Substitutions in a nanobody designed against interleukin-1

The target is interleukin-1 from Laurasiatheria: MSFLEDSGVKMESEDWERDEPHGCSEDLARSPLEPGPSLTSISSAHSCPKVKALYPEKFSIHDQDHKVLVLDSDTLRAVPFKTYIRPEMFFVLASSLSSASKEKGSPILLAVCKGELCLCCEKDKRQSQPSLQLKKKKLTNLAAQKESARQPFIFYRTKVGSQNRLESAAHPGWFICTSCNSGEPVGVTNVLGKRKHTEFSFHRAETSPSEVSG

The starting nanobody, numbered sequentially along the chain, is: EVQLVESGGGLVQPGGSLTLSCAASGFTVSKNTMAWYRQAPGKKRELVAYISKFGITRYMDSVKGRFTISRDNAKNSVYLQMNSLRAEDTAVYYCAKLLPDGSLFSDNAKAYWGQGTLVTVSS

Structure prediction before any mutation:
């Protein structure tokens, strides 16, 4: 059905990336005259290794059942793909832990909303089990913090075939998951099984209009 | 008790502007996701824009760049600035407070609803 309407899609792709106000940019621009403290320090590679690799990679994320992850208000949900639904753009940075081992996978930080909402696995003081939460934090500022502050936000990315598992560094054995039911919140689970999907495909979303190689 | 009272609807020519207001009582606007929905005759209610408790705003594609959702915490109110109005924007507009476990994208979003305010764009 949608085979023949692609002639204008390429222009929409660039408009999507540039004119894609998931609301985050407009909200984040709500304080353009009062940027976060880290923004006022301007530029200098203060403690960042000014390697070009501090630029987050962009992905959309799908679960094993081909549901796409979307931000529904302040909750991540897995929903079936539909042409009017835009998968949420995830921003991914490599991170490091002194206790990391190569058997646990690659430690990463995950954020949505152009890096302004970071994924976090912590225990609520009312609950005995950890949960997946979104915290309003700039990803690049988080990446520069000490290990103890970063650890609740770190997930080990492990390849399983063409898929990925995402294990909480702060809560070993707990993995990001989706329900087999559509539209339910993305969470974490310590039980790998039939009712929960813990494997995800990462789909690179870069258009790279500014990169040079081609 | 949760109450939402919309105002600011009316008749406007294409290309014109309106500001819708939603006065809220019984809860704090800034601690909740607030949304505007609209329903044209014979059509199902659709999400127009929302502002989350994090202050994140999002819009349906057909209104991006023309509509702006905002809130005023001192007045406990939510607004929808509508510019460059078109005939297809004609609808009853509803302010909504999303329930904590609700989804903005379900057919019957679980929310408290206002009574609605009619916007008519004549042409």
């Amino acid at each position: 059905m949608s085979f023949l309407e692609d002639s204008g899609v390429k222009m929409e792709s660039e408009d999507w990336e540039r004119d894609e106000p998931h609301g985050c940019s407009e909200d984040l621009a709500r304080s353009p005259l009062e940027p976060g403290p880290s923004l006022t320090s301007i530029s200098s590679a203060h403690s960042c290794p000014k390697v070009k690799a501090l630029y987050p990679e962009k992905f959309s994320i799908h679960d094993q059942d081909h549901k796409v992850l979307v931000l529904d208000s302040d909750t991540l949900r897995a929903v079936p793909f539909k042409t009017y639904i835009r998968p949420e753009m995830f921003f991914v940075l490599a991170s490091s832990l002194s206790s990391a081992s190569k058997e646990k996978g690659s430690p990463i930080l995950l954020a949505v909303c152009k890096g302004e909402l970071c994924l976090c696995c912590e225990k609520d003081k009312r609950q005995s089990q950890p949960s997946l939460q979104l915290k309003k934090k700039k990803l690049t500022n988080l990446a520069a913090q000490k290990e103890s502050a970063r650890q609740p936000f770190i997930f080990y990315r492990t390849k399983v075939g063409s898929q990925n598992r995402l294990e909480s560094a702060a809560h070993p054995g707990w993995f990001i998951c989706t329900s087999c039911n559509s539209g339910e919140p993305v969470g974490v689970t310590n039980v790998l099984g039939k009712r929960k999907h813990t494997e995800f495909s990462f789909h690179r979303a870069e258009t790279s209009p500014s990169e040079v190689s081609g | 008790e949760v109450q939402l009272v919309e105002s600011g609807g009316g008749l406007v020519q294409p290309g014109g502007s309106l500001t819708l207001s939603c006065a809220a009582s019984g809860f704090t606007v800034s601690k909740n996701t607030m949304a505007w929905y609209r329903q044209a005759p014979g059509k199902k209610r659709e999400l127009v824009a929302y502002i989350s408790k994090f202050g994140i705003t999002r819009y349906m594609d057909s209104v991006k760049g023309r509509f702006t959702i905002s809130r005023d915490n001192a007045k406990n109110s939510v607004y929808l600035q509508m510019n460059s109005l078109r005939a297809e924007d004609t609808a009853v507009y509803y302010c909504a407070k999303l329930l904590p476990d609700g989804s903005l994208f379900s057919d019957n979003a679980k929310a408290y609803w206002g009574q609605g305010t009619l916007v008519t764009v004549s042409s």

All structures here are predicted, and every outcome is computed from them rather than measured.

Round 1 tests Tyr50His/Leu98Asn/Gly102Trp. In the starting nanobody, Tyr50 of CDR2 rests against target Ser73, while in CDR3 Leu98 grazes that serine and the Gly102 backbone hydrogen-bonds to target Arg77. The combination is predicted to be very harmful. No reliable pose emerges, so the cause is uncertain; a smaller ring at 50 or crowding at 102 could each contribute.

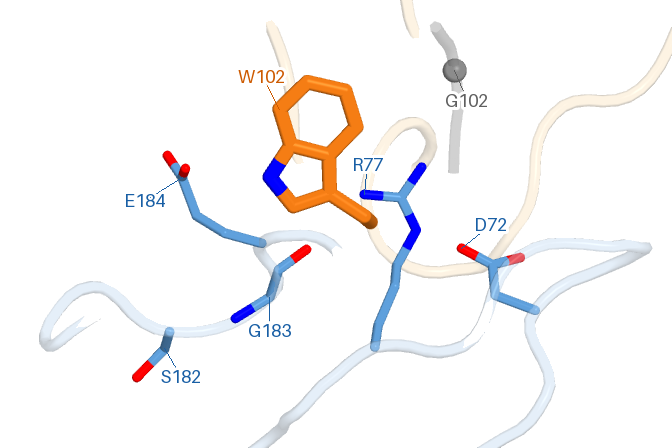
Gly102Trp laid onto the earlier pose near target Asp72, Arg77 and Glu184, with the old side chain gray, the new one orange and target residues blue. Dashes in these pictures mark polar contacts in a single prediction; some don't hold up in repeat predictions, and the text doesn't count them.

Round 2 applies Tyr50Thr/Ser103Tyr to the starting design, replacing the ring beside target Ser73 and a CDR3 serine that hydrogen-bonds to target Asp72. This variant comes out far behind in the prediction and cannot be placed with confidence. Threonine may be too short to reach the target, or tyrosine too large for the serine's site.

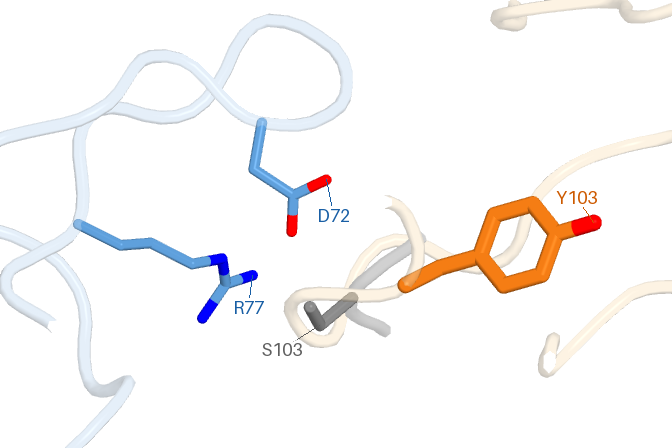
Ser103Tyr with target Asp72 and Arg77.

Round 3 introduces Thr57Arg/Asp101Gly. Thr57 in CDR2 hydrogen-bonds to the backbone of target Gly23 through both its backbone and its side chain, and Asp101 in CDR3 only brushes target Arg77. The pair is predicted to be helpful and is carried forward. In a shifted pose, Arg57 keeps the backbone bond and lies against target Gly23, while Gly101 stays marginal. These small differences do not clearly explain the gain.

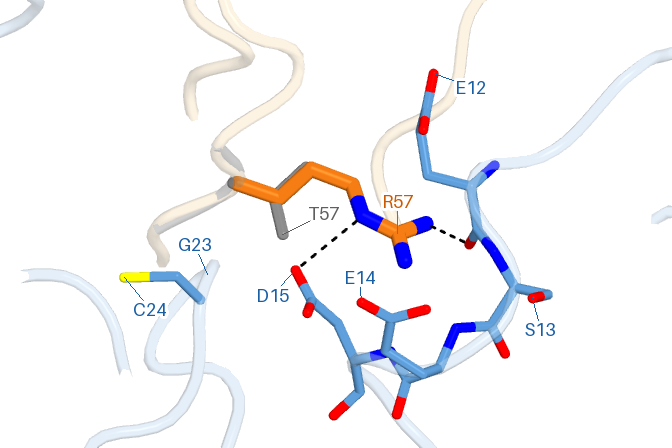
Thr57Arg near target Glu14, Gly23 and Cys24, with the old binder laid onto the new pose.

Round 4 tries Arg57Thr/Leu104Phe. Arg57 contacts target Gly23, and Leu104 in CDR3 leans on target Ser73 while its backbone bonds to target Asp72. The substitutions are predicted to be harmless but offer no advantage, and are not kept. The pose moves, Thr57 has no stable partner, Phe104 preserves the leucine's contacts, and binder Phe105 reaches target Val70. Arginine at 57 thus seems dispensable, although the new packing could mask its loss.

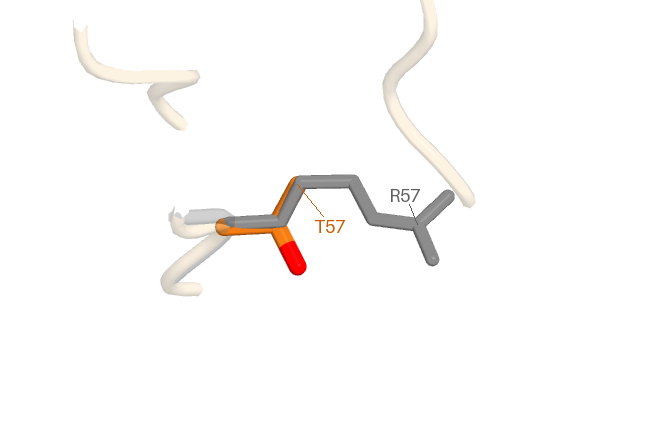
Arg57Thr, with the old binder laid onto the new pose and no target residue close enough to draw.

In round 5, Phe54Arg/Phe105Tyr alters aromatic residues in CDR2 and CDR3. Phe54 nestles against target Asp74, Leu117 and Lys136, with a backbone hydrogen bond to the lysine, and Phe105 touches target Asp72. The prediction puts this variant far behind the best design so far, with no dependable pose. Arginine plausibly suits neither the nonpolar leucine nor the positive lysine, though its effect is not isolated.

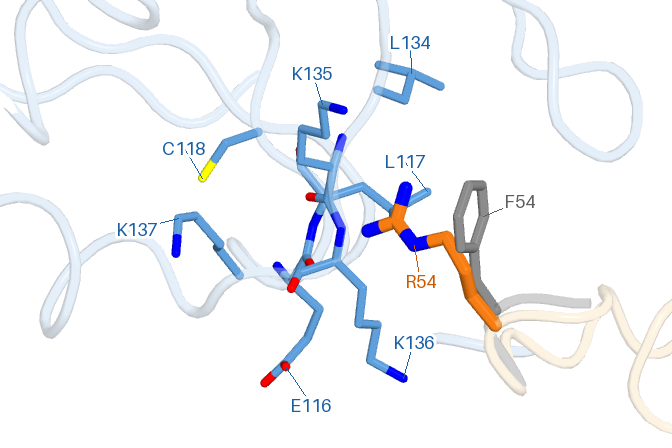
Phe54Arg laid onto the earlier pose, with target Leu117, Leu134 and Lys136.

Round 6 combines Ser52Asn/Tyr59Arg/Leu104Ile. In CDR2, Ser52 scarcely reaches target Ser73 and Tyr59 has no consistent contact; Leu104 engages target Asp72 and Ser73. The variant comes out ahead in the prediction and becomes the best design so far. As the pose adjusts, Asn52 presses against target Ser73 and hydrogen-bonds to its backbone, Arg59 skims target Met11 and Glu12, and Ile104 retains only the backbone bond to target Asp72. Framework Asp61 gains a salt bridge to target Arg86. The longer reach of asparagine is a plausible contributor, but the gain belongs to the set.

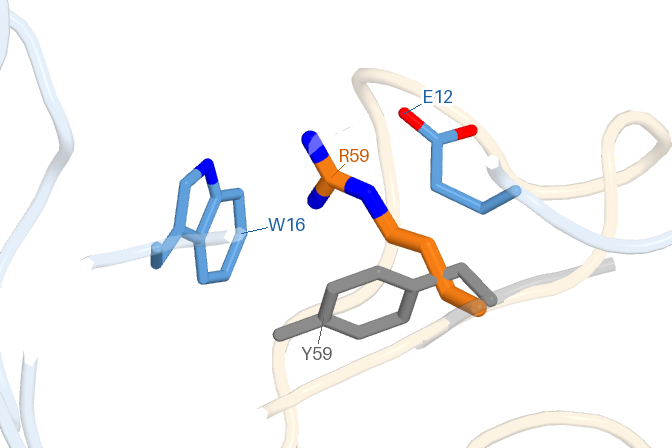
Tyr59Arg near target Glu12 and Trp16, with the old binder laid onto the new pose.

Round 7 makes Thr33Arg/Arg57Trp/Arg59Tyr. Thr33 in CDR1 touches and hydrogen-bonds to target Ser73, whereas Arg57 now lies loosely by target Glu14, Asp15 and Trp16, and Arg59 by target Met11 and Glu12. Together these are predicted to be very harmful. No trustworthy pose results. A long arginine may not fit the threonine's place, and removing positive charge near an acidic stretch could add to the cost.

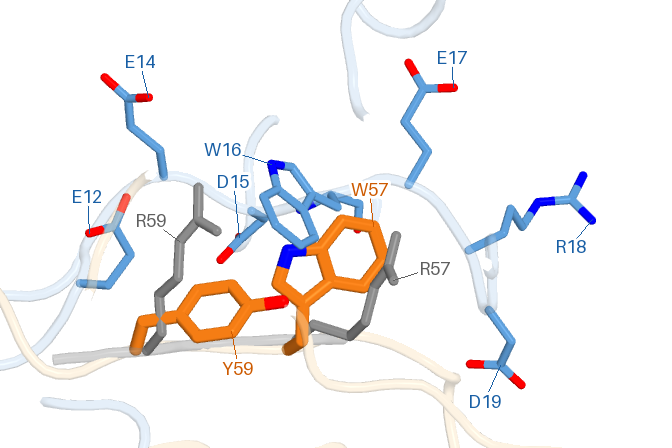
Arg57Trp/Arg59Tyr laid onto the earlier pose, with target Glu12, Glu14, Asp15 and Trp16.

Round 8 examines Arg58Tyr/Arg59Tyr in CDR2, where Arg58 forms a salt bridge with target Glu88 and Arg59 makes only glancing contacts. The variant comes out behind in the prediction. In its altered pose, Tyr58 merely grazes target Ser25 and Tyr59 has no lasting contact. The lost salt bridge is the likeliest reason, since a neutral ring cannot supply the charge that complements glutamate.

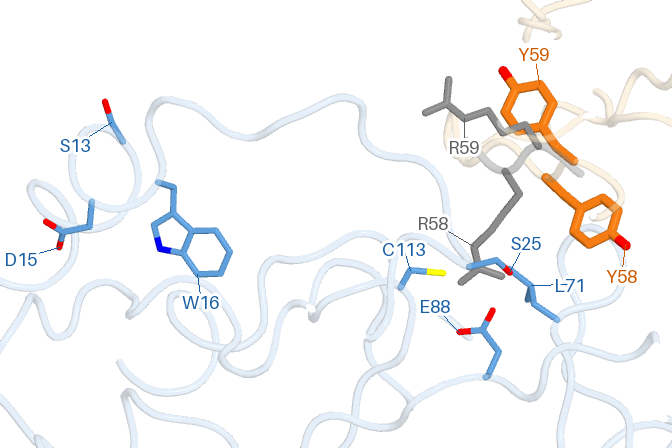
Arg58Tyr/Arg59Tyr with target Trp16, Ser25, Leu71 and Glu88.

Round 9 stays in CDR2 with Phe54Asn/Ile56Tyr/Arg57Gln. Phe54 sits among target Asp74, Leu117, Leu134 and Lys136, Ile56 meets target Cys113, and Arg57 brushes the target segment around Asp15. The set is predicted to be strongly harmful, and its placement is uncertain. A small polar amide would probably cover the leucines poorly, and tyrosine may be too bulky beside the cysteine.

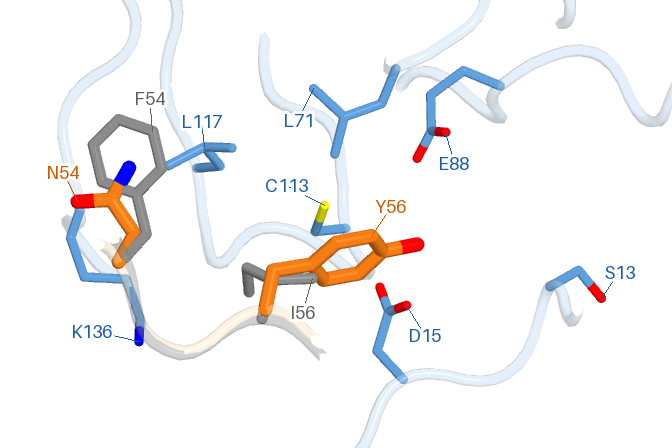
Phe54Asn/Ile56Tyr laid onto the earlier pose, with target Cys113, Leu117 and Lys136.

Round 10 tests Lys53Arg/Leu99Pro/Phe105Asn. Lys53 in CDR2 lies against target Asp74 and forms a salt bridge with it; in CDR3, Leu99 has no regular partner and Phe105 rests on target Met11 and Asp72. The combination is predicted to be helpful, and all three substitutions are carried forward. In the shifted pose, Arg53 keeps the salt bridge, Pro99 remains unengaged and Asn105 meets target Val9. Packing against target Ser73 passes from binder Asn52 to Ile104. Arginine may pair more favorably with the aspartate, or proline may stiffen the loop, but the effects cannot be separated.

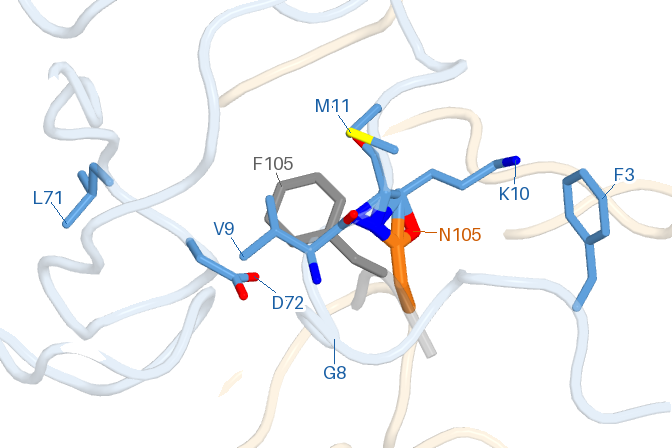
Phe105Asn with target Val9, Met11 and Asp72.

Round 11 restores starting residues through Asn52Ser/Arg53Lys/Asn105Phe, at positions contacting target Ser73, Asp74 and Val9, respectively. In the prediction it comes out behind the best design so far. The pose changes: Ser52 loses the hydrogen bond, Lys53 touches target Asp74 without a salt bridge, Phe105 returns to target Asp72, and Ile104 no longer leans on target Ser73. The missing polar interactions probably account for the decline.

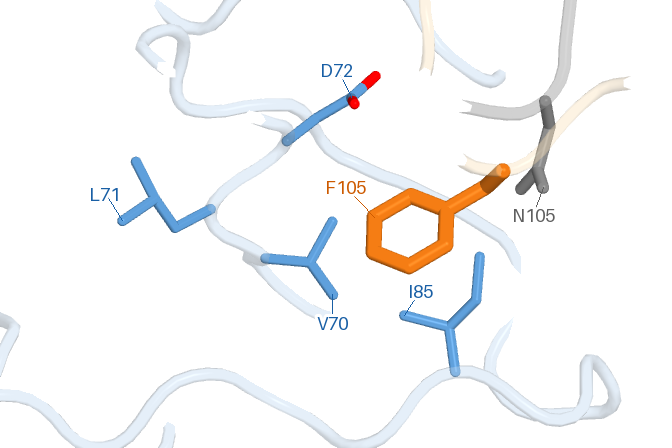
Asn105Phe near target Val70, Asp72 and Ile85, with the old binder laid onto the new pose.

Round 12 introduces Asn52Phe/Arg53Leu/Arg58Leu. Asn52 bonds to the backbone of target Ser73, Arg53 pairs with target Asp74, and Arg58 pairs with target Glu88 while lying along target Trp16 and Leu71. These substitutions are predicted to be very harmful, leaving no credible pose. Nonpolar side chains can form neither the hydrogen bond nor the salt bridges, which likely leaves the target's polar groups unsatisfied.

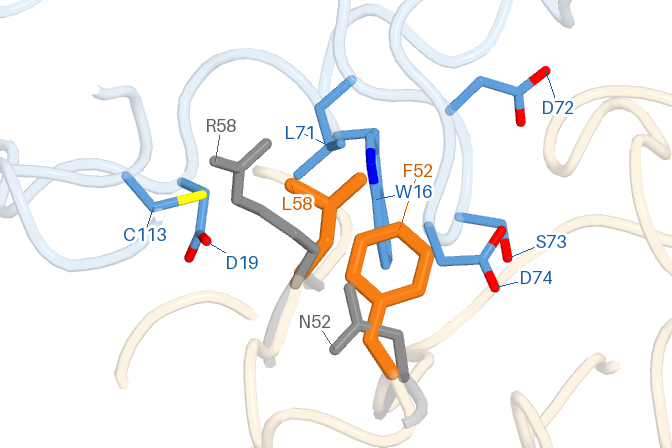
Asn52Phe/Arg58Leu laid onto the earlier pose, with target Trp16, Leu71, Ser73 and Asp74.

Round 13 tries Asn52Ser/Arg59Tyr/Asn105Tyr. Beforehand, Asn52 bonds to target Ser73, Arg59 lightly touches target Asp15 and Trp16, and Asn105 contacts target Val9. The variant comes out behind in the prediction. With the pose displaced, Ser52 hardly reaches target Ser73 and Ile104 loses its packing there; Tyr59 is unengaged, and Tyr105 rests on target Asp72. Serine again appears too short to replace the asparagine.

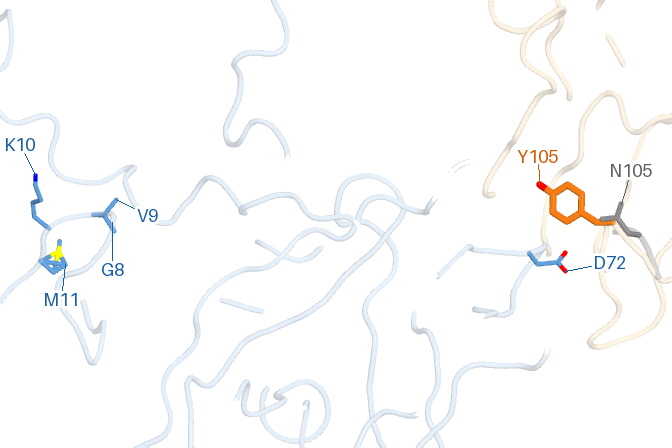
Asn105Tyr with target Val9, Met11 and Asp72.

In round 14, Asn52Gln/Phe54Val lengthens the amide bonded to target Ser73 and shrinks the side chain covering target Leu117 and Leu134. The pair is predicted to be severely harmful. Without a reliable pose the reason is conjectural, but valine may be too small despite being nonpolar, and glutamine may overshoot its partner.

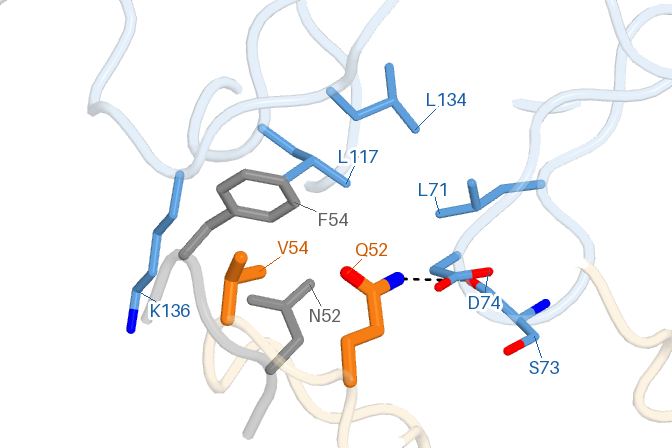
Asn52Gln/Phe54Val with target Ser73, Leu117, Leu134 and Lys136.

Round 15 applies Arg59Tyr/Asn105Tyr, replacing the residues by target Asp15 and Trp16 and by target Val9. This pair is predicted to be harmless, finishing about level with the best design so far, and is not adopted. After a shift in pose, Tyr59 grazes target Asp15, Trp16 and Asp19, Tyr105 lies on target Asp72, and binder Asn52 gains packing against target Ser73. Since round 13 differs only by Asn52Ser, its decline can be attributed to that substitution.

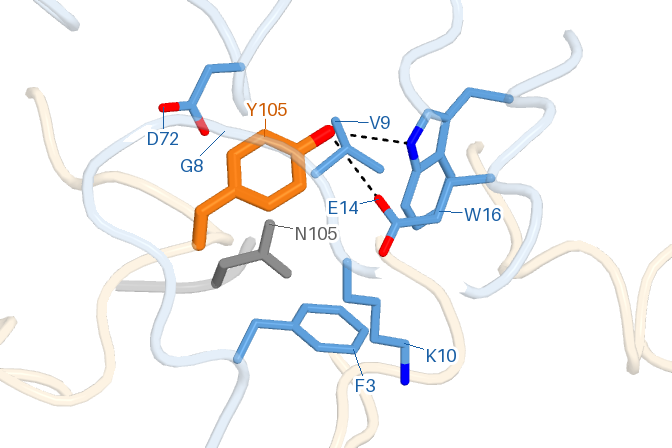
Asn105Tyr with target Phe3, Val9, Trp16 and Asp72.

Round 16 makes Arg59Tyr/Gly101Asp/Asn105Leu. The Gly101 backbone now hydrogen-bonds to target Arg77, while Arg59 skims target Asp15 and Trp16 and Asn105 touches target Val9. The set is predicted to be harmful. In the new pose Asp101 only brushes target Arg77, despite their opposite charges, and Tyr59 lacks a stable contact. Leu105 gains packing and a backbone bond with target Asp72, and binder Arg53 settles against target Asp74. The lost bond at 101 may outweigh these gains, perhaps because aspartate favors a different loop shape.

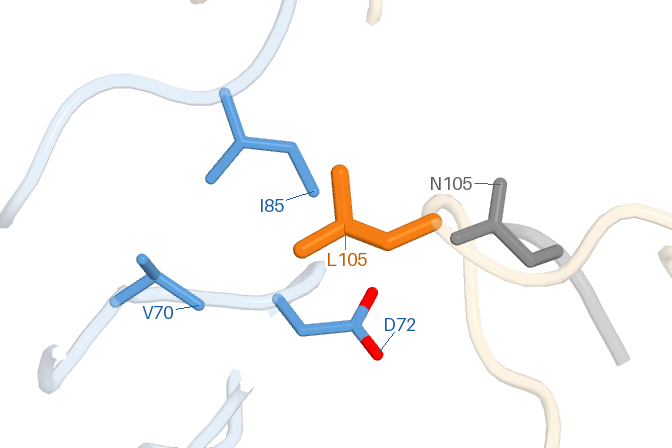
Asn105Leu near target Val70, Asp72 and Ile85, with the old binder laid onto the new pose.

Round 17 examines Tyr50Ile/Gly101Asn. Tyr50 covers target Ser73 and hydrogen-bonds to its backbone, and Gly101 bonds to target Arg77. The variant comes out far behind in the prediction. The pose shifts, leaving Ile50 in faint contact with target Trp16 and Ser73. Asn101 keeps the backbone bond and adds a hydrogen bond to target Thr75, while binder Asn52 and Arg53 gain packing on target Ser73 and Asp74. Losing the tyrosine ring and hydroxyl is therefore the more likely cause.

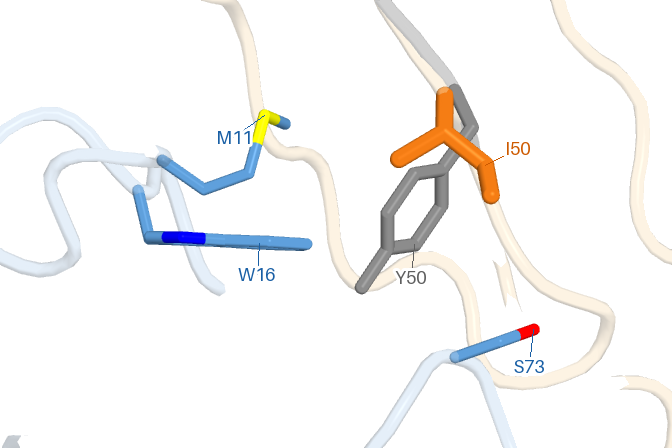
Tyr50Ile near target Met11, Trp16 and Ser73, with the old binder laid onto the new pose.

Round 18 tests Asn52Gln/Ile56Gln, changing the residues that bond to target Ser73 and rest against target Cys113. The pair is predicted to be very harmful, and no convincing pose is found. The longer amide at 52 may again be misplaced, or the cysteine may need a nonpolar neighbor.

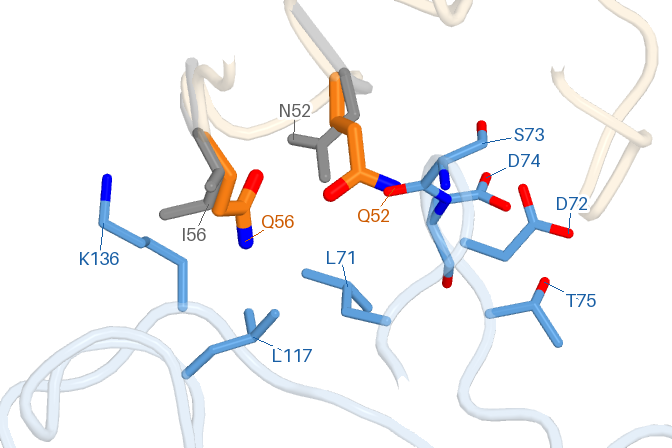
Asn52Gln/Ile56Gln laid onto the earlier pose, with target Leu71, Ser73 and Asp74.

The best design overall is that of round 10, which comes out far ahead of the start in the prediction and has a confidently modelled interface. It carries Ser52Asn/Lys53Arg/Thr57Arg/Tyr59Arg/Leu99Pro/Asp101Gly/Leu104Ile/Phe105Asn, and its sequence is: EVQLVESGGGLVQPGGSLTLSCAASGFTVSKNTMAWYRQAPGKKRELVAYINRFGIRRRMDSVKGRFTISRDNAKNSVYLQMNSLRAEDTAVYYCAKLPPGGSINSDNAKAYWGQGTLVTVSS

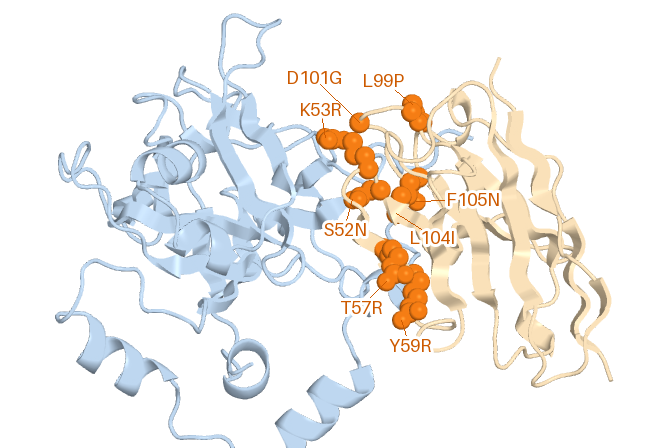
The whole final complex, with the target pale blue, the binder pale orange and side chains that differ from the start as orange spheres.

The predictions favor a binder that surrounds target Asp72, Ser73 and Asp74 with polar partners of suitable length. On the nanobody, this means a small hydroxyl side chain at 33, tyrosine at 50 and asparagine at 52 for target Ser73, with Ser103 and the backbone of 104 for target Asp72. Arginines at 53 and 58 complement target Asp74 and Glu88. Beside these, the predictions favor phenylalanine at 54 over target Leu117 and Leu134, isoleucine at 56 against target Cys113, and a residue such as glycine at 101 whose backbone can reach target Arg77.

Binder positions 57, 59, 104 and 105 appear more tolerant of side-chain changes. The changes to avoid are replacing Tyr50 or Phe54, shortening or lengthening Asn52, removing the charge at 53 or 58, and adding bulk at 33, 102 or 103. Apart from Asn52Ser, these cautions rest on substitutions made in combination, so their individual weights remain uncertain.